# Substitutions in a minibinder against a phage gp6-like head-tail connector protein

The target, a phage gp6-like head-tail connector protein: MTALLTLEEIKAHLRVDHDADDDMLMDKVRQATAVLLAYIQGSRDKVIREDGELIQGEALTRMKGAAMRLTGMLYRNPDLAEREELLQGELPFSVSVLIYDLRCPTVL

The starting minibinder: SLEEDVEELYRKLDYGQVSEKQAIEKIKELLRKGYEPEDIIREMRRILRRYQDDEEFRRLFVREFIRLLREAIEELQ

Folding the sequences together gives this model.
């Protein structure tokens, strides 16, 4: 499955120094990745190639920042994953601020 | 107080506890209490400096918060 962050990156960000949550953390990373890529719609191609390789640049940097924040929220607040708004593709505000401008802006 | 009300909103926004729609409704509550938009923005900037180190993140947060505030004002008119 596509992931914007490696296990090492997310553990470093969250300062998790044990291995007990490794599988759960990566499940949250993959969930966050899917939500964020769907959120930016047509701009997906600025971040990830068809073969799954990440495209280095400002868009990826902001997407990784958003992924770190969203994963952290999911890790701290398990109930967040079940919220109707997130299931419908709405992002927490502090996540969307990083990537709102990436949403397929054809006129802006 | 303005400080307490804006800090509560900040925490809910930062922790993912409210949707954008819910945030707009909470901003409308602040406006109904008589707080001025400029005072709400100034307090949010102060709170962000306290809790968020990244200047670019703070700038983006404030920009998007002002968008929600503008929407709340329009809904009250």
């Amino acid at each position: 499955m596509t992931a914007l962050l490696t296990l090492e990156e997310i553990k470093a960000h969250l300062r998790v120094d044990h291995d007990a949550d490794d599988d759960m953390l990566m499940d949250k990373v993959r969930q966050a990745t899917a939500v964020l890529l769907a959120y930016i719609q047509g701009s997906r191609d600025k971040v990830i190639r068809e073969d799954g390789e990440l495209i280095q640049g400002e868009a990826l940097t902001r997407m990784k920042g958003a992924a770190m924040r969203l994963t952290g929220m999911l890790y701290r607040n398990p109930d967040l994953a079940e919220r109707e708004e997130l299931l419908q593709g709405e992002l927490p505000f502090s996540v969307s601020v990083l990537i709102y401008d990436l949403r397929c802006p054809t006129v802006l | 107080s303005l400080e307490e009300d804006v800090e509560e909103l900040y925490r809910k926004l930062d922790y993912g506890q409210v949707s954008e729609k819910q945030a707009i409704e909470k901003i409308k509550e602040l406006l109904r209490k008589g707080y001025e938009p400029e005072d709400i923005i100034r307090e949010m900037r102060r709170i962000l400096r306290r809790y968020q180190d990244d200047e670019e993140f703070r700038r983006l947060f404030v920009r998007e918060f002002i968008r929600l505030l503008r929407e709340a004002i329009e809904e009250l008119q």

Every structure and outcome here reflects a computed prediction of the interface, not a laboratory measurement.

## Glutamate in place of Ser19, asparagine in place of Phe57

The starting design is the first reference. Its loop residue Ser19 rests against the target's Glu85, and Phe57, in helix 4, against the target's Arg69, Ser94, Val97 and Leu98. Predicted affinity declines steeply with these substitutions, and no reliable binding pose emerges. Losing the ring or placing an acid beside Glu85 could each be responsible.

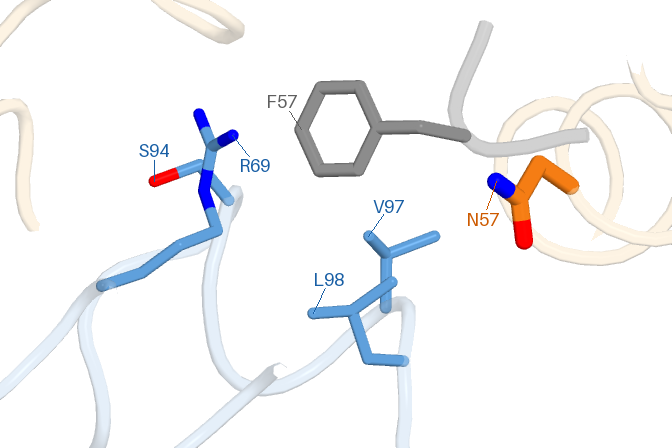
Asparagine (orange) in place of Phe57 (gray), with target residues Arg69, Ser94, Val97 and Leu98 (blue). Each close-up shows one of several predicted models, with close polar atoms joined by dashes; the text goes by what most predictions agree on, which may be fewer bonds.

## Glutamine in place of Val18, leucine in place of Phe57, aspartate in place of Arg63

Binder Val18 grazes the target's Arg83, Phe57 covers the patch around Val97, and Arg63 forms a salt bridge with the target's Asp101. The combination seems highly unfavorable to predicted binding, leaving the pose uncertain. Leucine may be too small for the patch, and aspartate may repel Asp101.

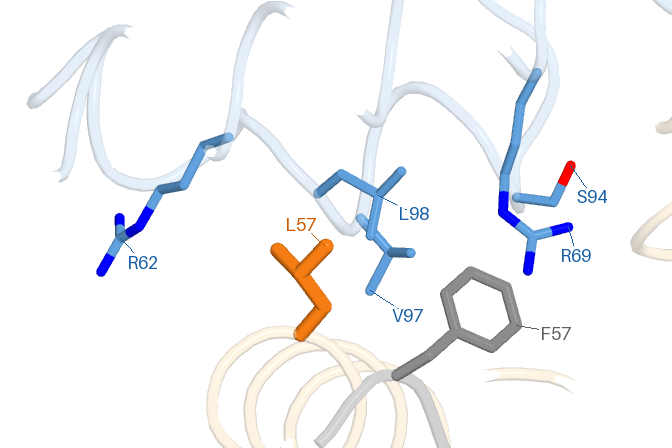
Leucine in place of Phe57, with target Arg62, Arg69, Ser94, Val97 and Leu98.

## Valine in place of Leu60

Consider Leu60, which reaches from binder helix 4 to the target's Leu98. Valine here hurts predicted binding, and no dependable pose is found. The shorter, β-branched side chain probably falls short of Leu98, and it also suits a helix less well.

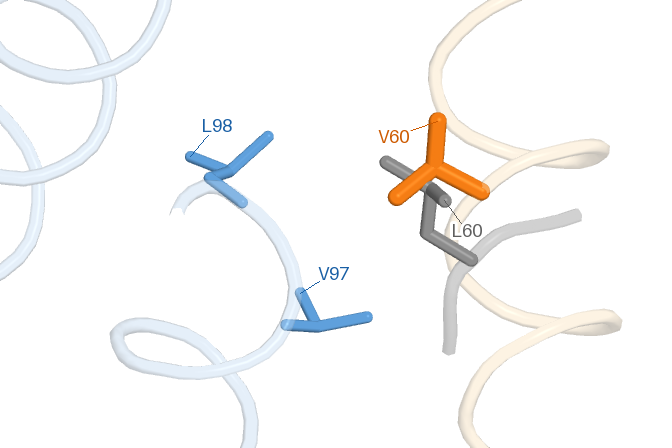
Valine in place of Leu60, with target Val97 and Leu98.

## Asparagine in place of Gln22, methionine in place of Leu60

Gln22, in binder helix 2, brushes the target's Arg83 and Glu85, while Leu60 meets its Leu98. The predicted outcome is no real change in binding, so the reference stands. Asn22 has no lasting contact, but Met60 still lies against Leu98, suggesting that another long nonpolar side chain can serve.

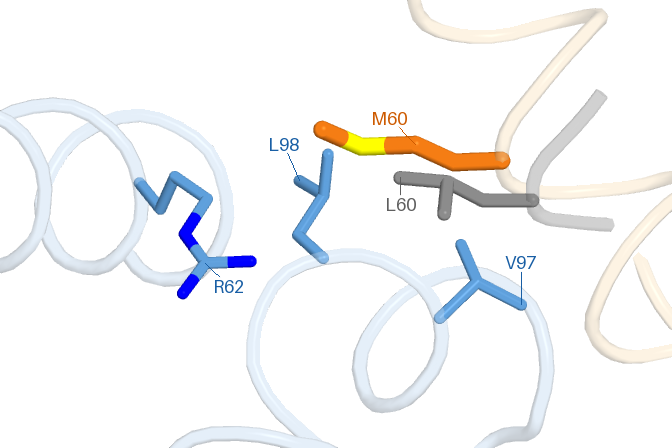
Methionine in place of Leu60, with target Arg62, Val97 and Leu98.

## Isoleucine in place of Phe57, glutamate in place of Leu60, isoleucine in place of Leu68

In helix 4, Phe57 and Leu60 share the target's Leu98, and Leu68 touches its Phe93. Introduced together, the substitutions severely compromise predicted affinity, and the pose is unresolved. The missing ring and a charge against Leu98 are both plausible causes.

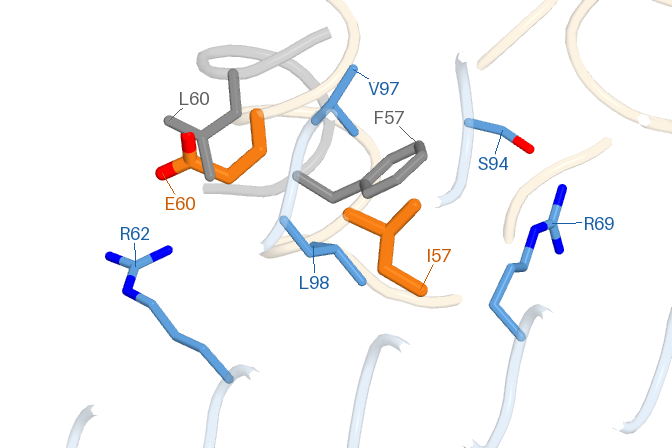
Isoleucine and glutamate in place of Phe57 and Leu60, with target Arg62, Arg69, Ser94, Val97 and Leu98.

## Glutamine in place of Phe57

This design alters only the ring that spans the target's Arg69, Ser94, Val97 and Leu98. Predicted affinity falls far below the reference, with no credible pose. A flexible amide apparently cannot replace a broad face that shields nonpolar side chains from water.

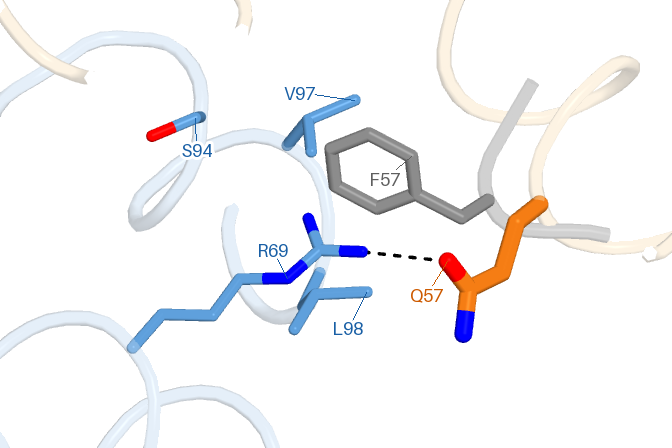
Glutamine in place of Phe57, with target Arg69, Ser94, Val97 and Leu98.

## Arginine in place of Glu4, tyrosine in place of Phe57

Glu4, in binder helix 1, has no steady partner on the target, whereas Phe57 has several. The pair seems inconsequential for predicted binding and is not retained. Arg4 also lacks a partner. Tyr57 keeps the target's Arg69, Val97 and Leu98 and hydrogen-bonds to the Ser94 backbone, so preserving the ring probably preserves the fit.

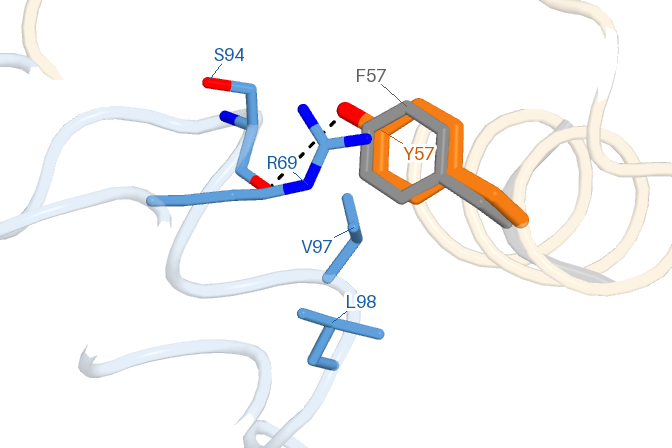
Tyrosine in place of Phe57, with target Arg69, Ser94, Val97 and Leu98.

## Leucine in place of Gln17, tyrosine in place of Phe57

Consider next the binder's loop residue Gln17, which has a backbone hydrogen bond with the target's Arg83, together with Phe57 on its usual patch. The substitutions help predicted binding, and both enter the reference.

Leu17 nestles against the target's Leu80 and Arg83, while Tyr57 covers Arg69, Val97 and Leu98. Binder Val18 gains a backbone hydrogen bond with the target's Phe93, and binder Gln52 loses its bond to Arg69. Since tyrosine brought no gain in the preceding design, the new nonpolar contact of Leu17 is the likelier contributor, though it is not tested alone.

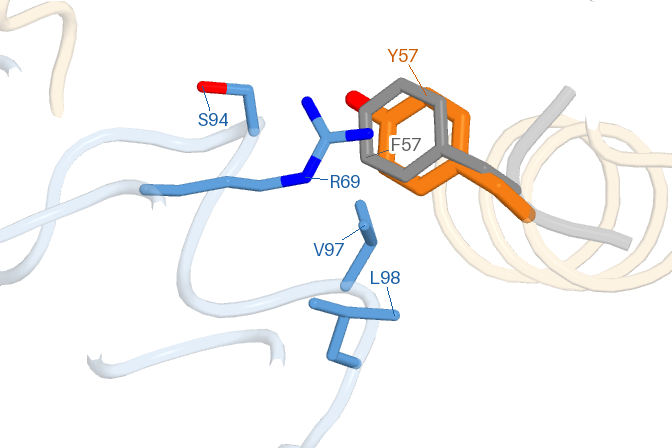
Tyrosine in place of Phe57, with target Arg69, Ser94, Val97 and Leu98.

## Asparagine in place of Glu64

Glu64, in helix 4, lies against the target's Phe93, Val97 and Tyr100. The outcome is a predicted gain in binding, and Asn64 joins the reference. It keeps Phe93 and Val97 but gives up Tyr100, and binder Leu17 loses Arg83. Added contact does not explain the gain; a neutral amide may simply cost less than a charge on this nonpolar surface near the target's Asp101.

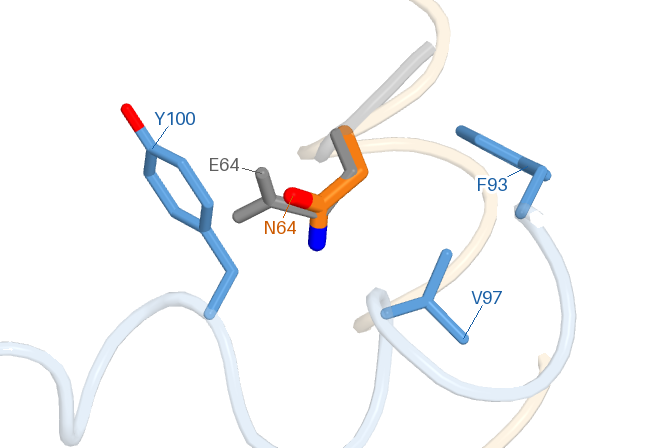
Asparagine in place of Glu64, with target Phe93, Val97 and Tyr100.

## Histidine in place of Leu17, glutamate in place of Tyr57, valine in place of Phe61

Leu17 now touches the target's Met73 and Leu80, Tyr57 its Arg69 and Val97, and Phe61, in helix 4, its Phe93. Introduced into the binder, these substitutions leave predicted affinity badly compromised and the pose indeterminate. Each makes a nonpolar contact smaller or more polar, so the cost may be shared.

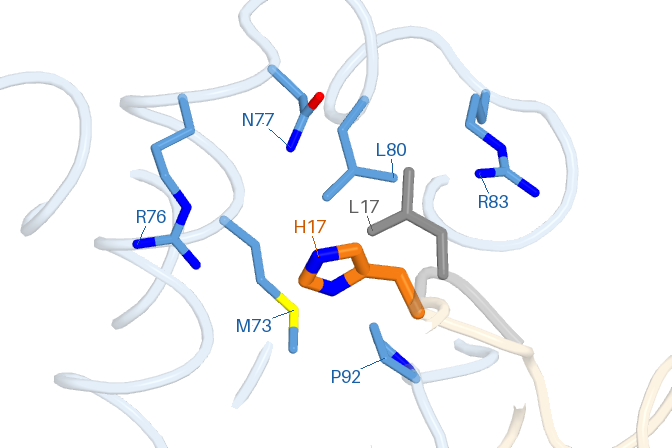
Histidine in place of Leu17, with target Met73, Arg76, Asn77, Leu80, Arg83 and Pro92.

## Valine in place of Leu60, lysine in place of Phe61, valine in place of Phe65

Along helix 4, Leu60 meets the target's Leu98, Phe61 presses on its Phe93, and Phe65 skims that same ring. Predicted affinity drops sharply, without a trustworthy pose. Valine at 60 is already costly alone, and removing the rings around Phe93 may add to the damage.

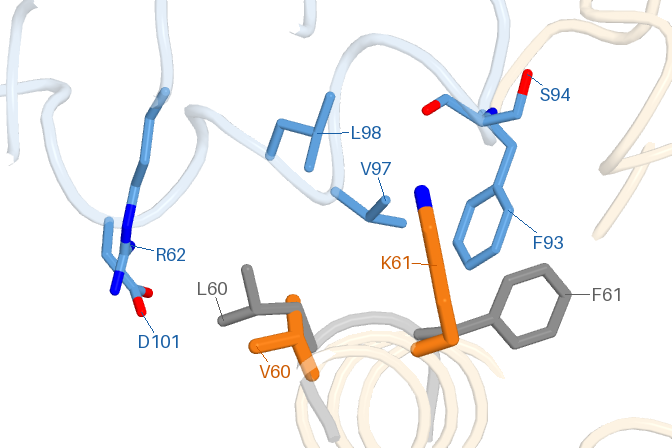
Lysine and valine in place of Phe61 and Leu60, laid onto the reference pose, with target Arg62, Phe93, Ser94, Val97, Leu98 and Asp101.

## Lysine in place of Arg63

Binder Arg63 pairs with the target's Asp101 but sits near its like-charged Arg62. Lysine seems to make little difference to predicted binding, and arginine stays. Lys63 keeps the salt bridge and avoids Arg62, though binder Glu20 and Lys21 lose contacts with the target's Ser96 and Glu90. Either positive side chain apparently suffices.

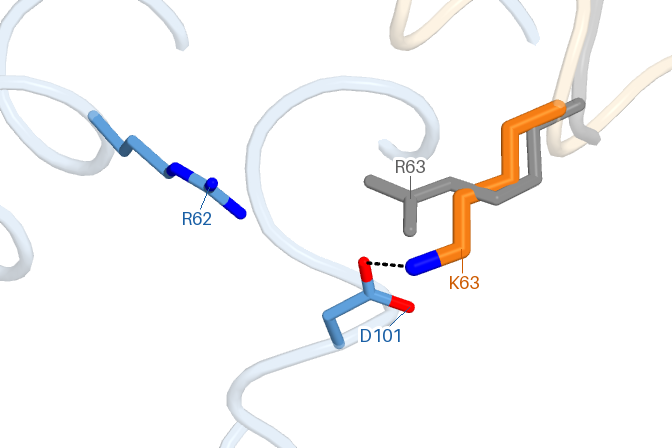
Lysine in place of Arg63, with target Arg62 and Asp101.

## Glutamine in place of Asn64

Return to Asn64, which rests on the target's Phe93 and Val97. Glutamine leaves predicted binding essentially unchanged and is not adopted. It adds contact with the target's Tyr100 and a hydrogen bond to Asp101, without evident benefit. Because glutamine matches glutamate in length, the earlier gain probably came from removing the charge.

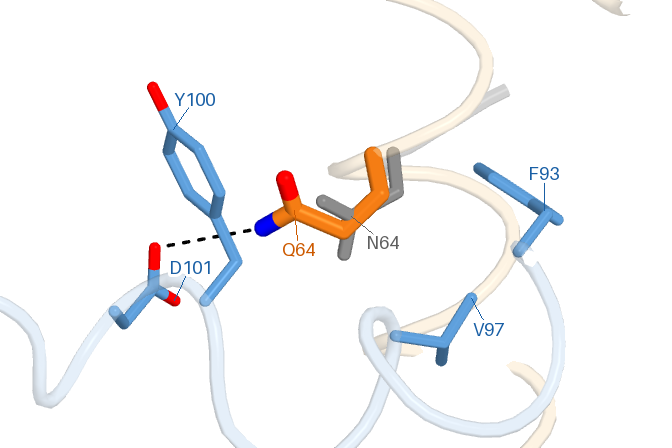
Glutamine in place of Asn64, with target Phe93, Val97, Tyr100 and Asp101.

## Valine in place of Leu60, with Leu17, Tyr57 and Asn64 present

Leu60 still contacts the target's Leu98 in the current reference. The outcome of valine is a large predicted loss of binding. A pose is obtained this time, and Val60 only grazes the target's Val97 and Leu98, supporting the inference that reach matters.

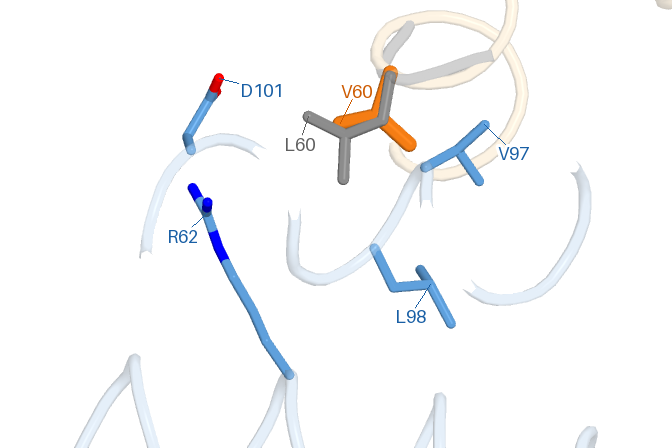
Valine in place of Leu60, with target Arg62, Val97, Leu98 and Asp101.

## Glutamate in place of Val18, methionine in place of Glu20, tyrosine in place of Phe61

Val18 bonds backbone to backbone with the target's Phe93, Glu20 in helix 2 hydrogen-bonds to its Ser96, and Phe61 lies against Phe93. Together, the substitutions greatly weaken predicted affinity.

Glu18 keeps the backbone bond, Met20 trades Ser96 for the target's Tyr100, and Tyr61 touches Phe93 and Val97. Binder Lys21 loses a salt bridge to the target's Glu90, while binder Arg67 gains one to Asp101. These contacts do not readily explain so large a decline.

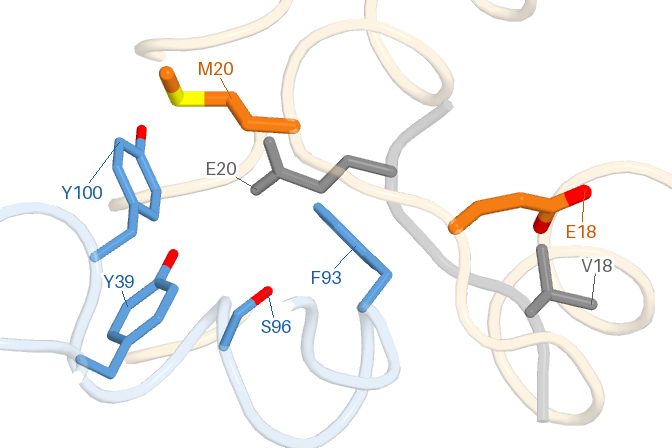
Methionine and glutamate in place of Glu20 and Val18, with target Tyr39, Phe93, Ser96 and Tyr100.

## Valine in place of Leu60, methionine in place of Leu68

These helix 4 leucines touch the target's Leu98 and Phe93, respectively. Predicted affinity declines markedly, and no convincing pose remains. Valine alone causes a large loss in this reference, so little can be inferred about Met68.

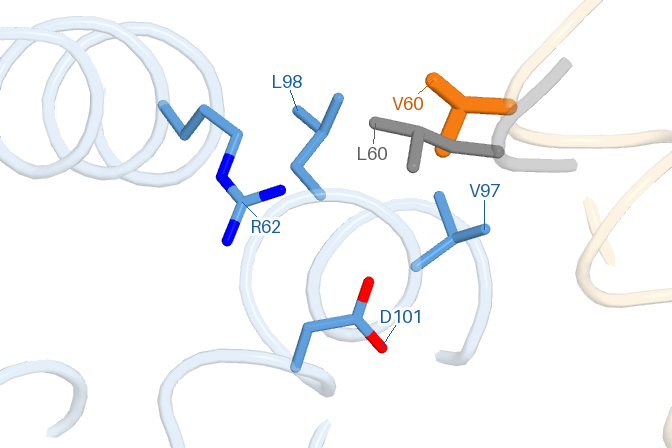
Valine in place of Leu60, with target Arg62, Val97, Leu98 and Asp101.

## Methionine in place of Leu13, glutamate in place of Asp53, valine in place of Leu68

Leu13, in helix 1, touches the target's Phe93 and shares a backbone hydrogen bond with its Ser94. The loop residue Asp53 has no steady target contact, and Leu68 also meets Phe93. The combination seems strongly favorable to predicted binding and becomes the reference.

Met13 and Val68 both keep Phe93, Met13 still bonds with Ser94, and Glu53 remains unengaged. Elsewhere, binder Gln52 regains its hydrogen bond to the target's Arg69, Tyr57 bonds to the Ser94 backbone, and Phe61 adds contact with Ser94. Repacking around Phe93 may seat the binder better, but no single substitution can be credited.

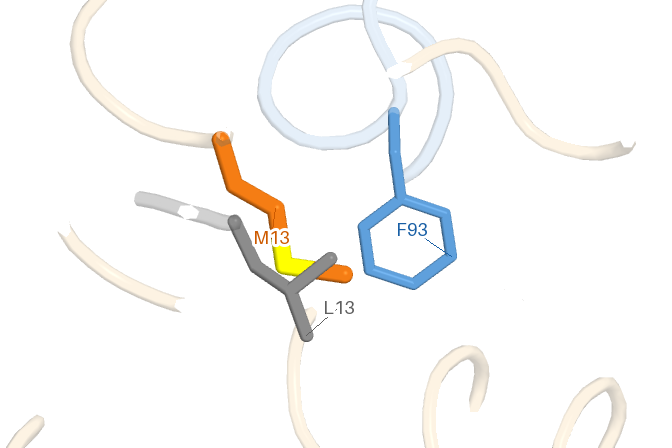
Methionine in place of Leu13, with target Phe93.

## What the predictions favor

The best design carries Met13, Leu17, Glu53, Tyr57, Asn64 and Val68, and is predicted with a confident interface to bind far better than the start.

Its sequence: SLEEDVEELYRKMDYGLVSEKQAIEKIKELLRKGYEPEDIIREMRRILRRYQEDEEYRRLFVRNFIRVLREAIEELQ

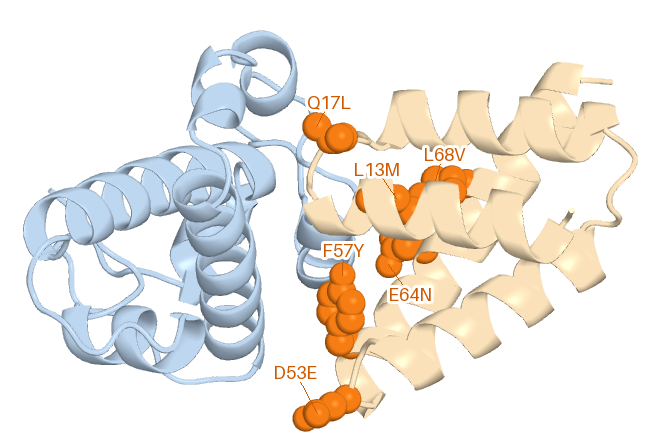
The final complex, with the target pale blue, the binder pale orange and side chains that differ from the start as orange spheres.

The predictions favor nonpolar cover for the target's Phe93, Val97 and Leu98, supplied mainly by binder helix 4. Position 57 calls for an aromatic ring, phenylalanine or tyrosine, and position 60 for the reach of leucine or methionine. Position 64 does best with a neutral amide, and position 63 accepts arginine or lysine opposite the target's Asp101.

Binder Met13, Phe61, Phe65 and Val68 surround the target's Phe93, and backbone hydrogen bonds from positions 13 and 18 reach its Ser94 and Phe93. Leu17 accompanies a predicted gain, although it is not among the final contacts.

The predictions argue against a nonaromatic residue at 57, valine at 60 and glutamate at 64. Replacing Phe61 or putting an acid at 63 also looks risky, though these appear only alongside other substitutions.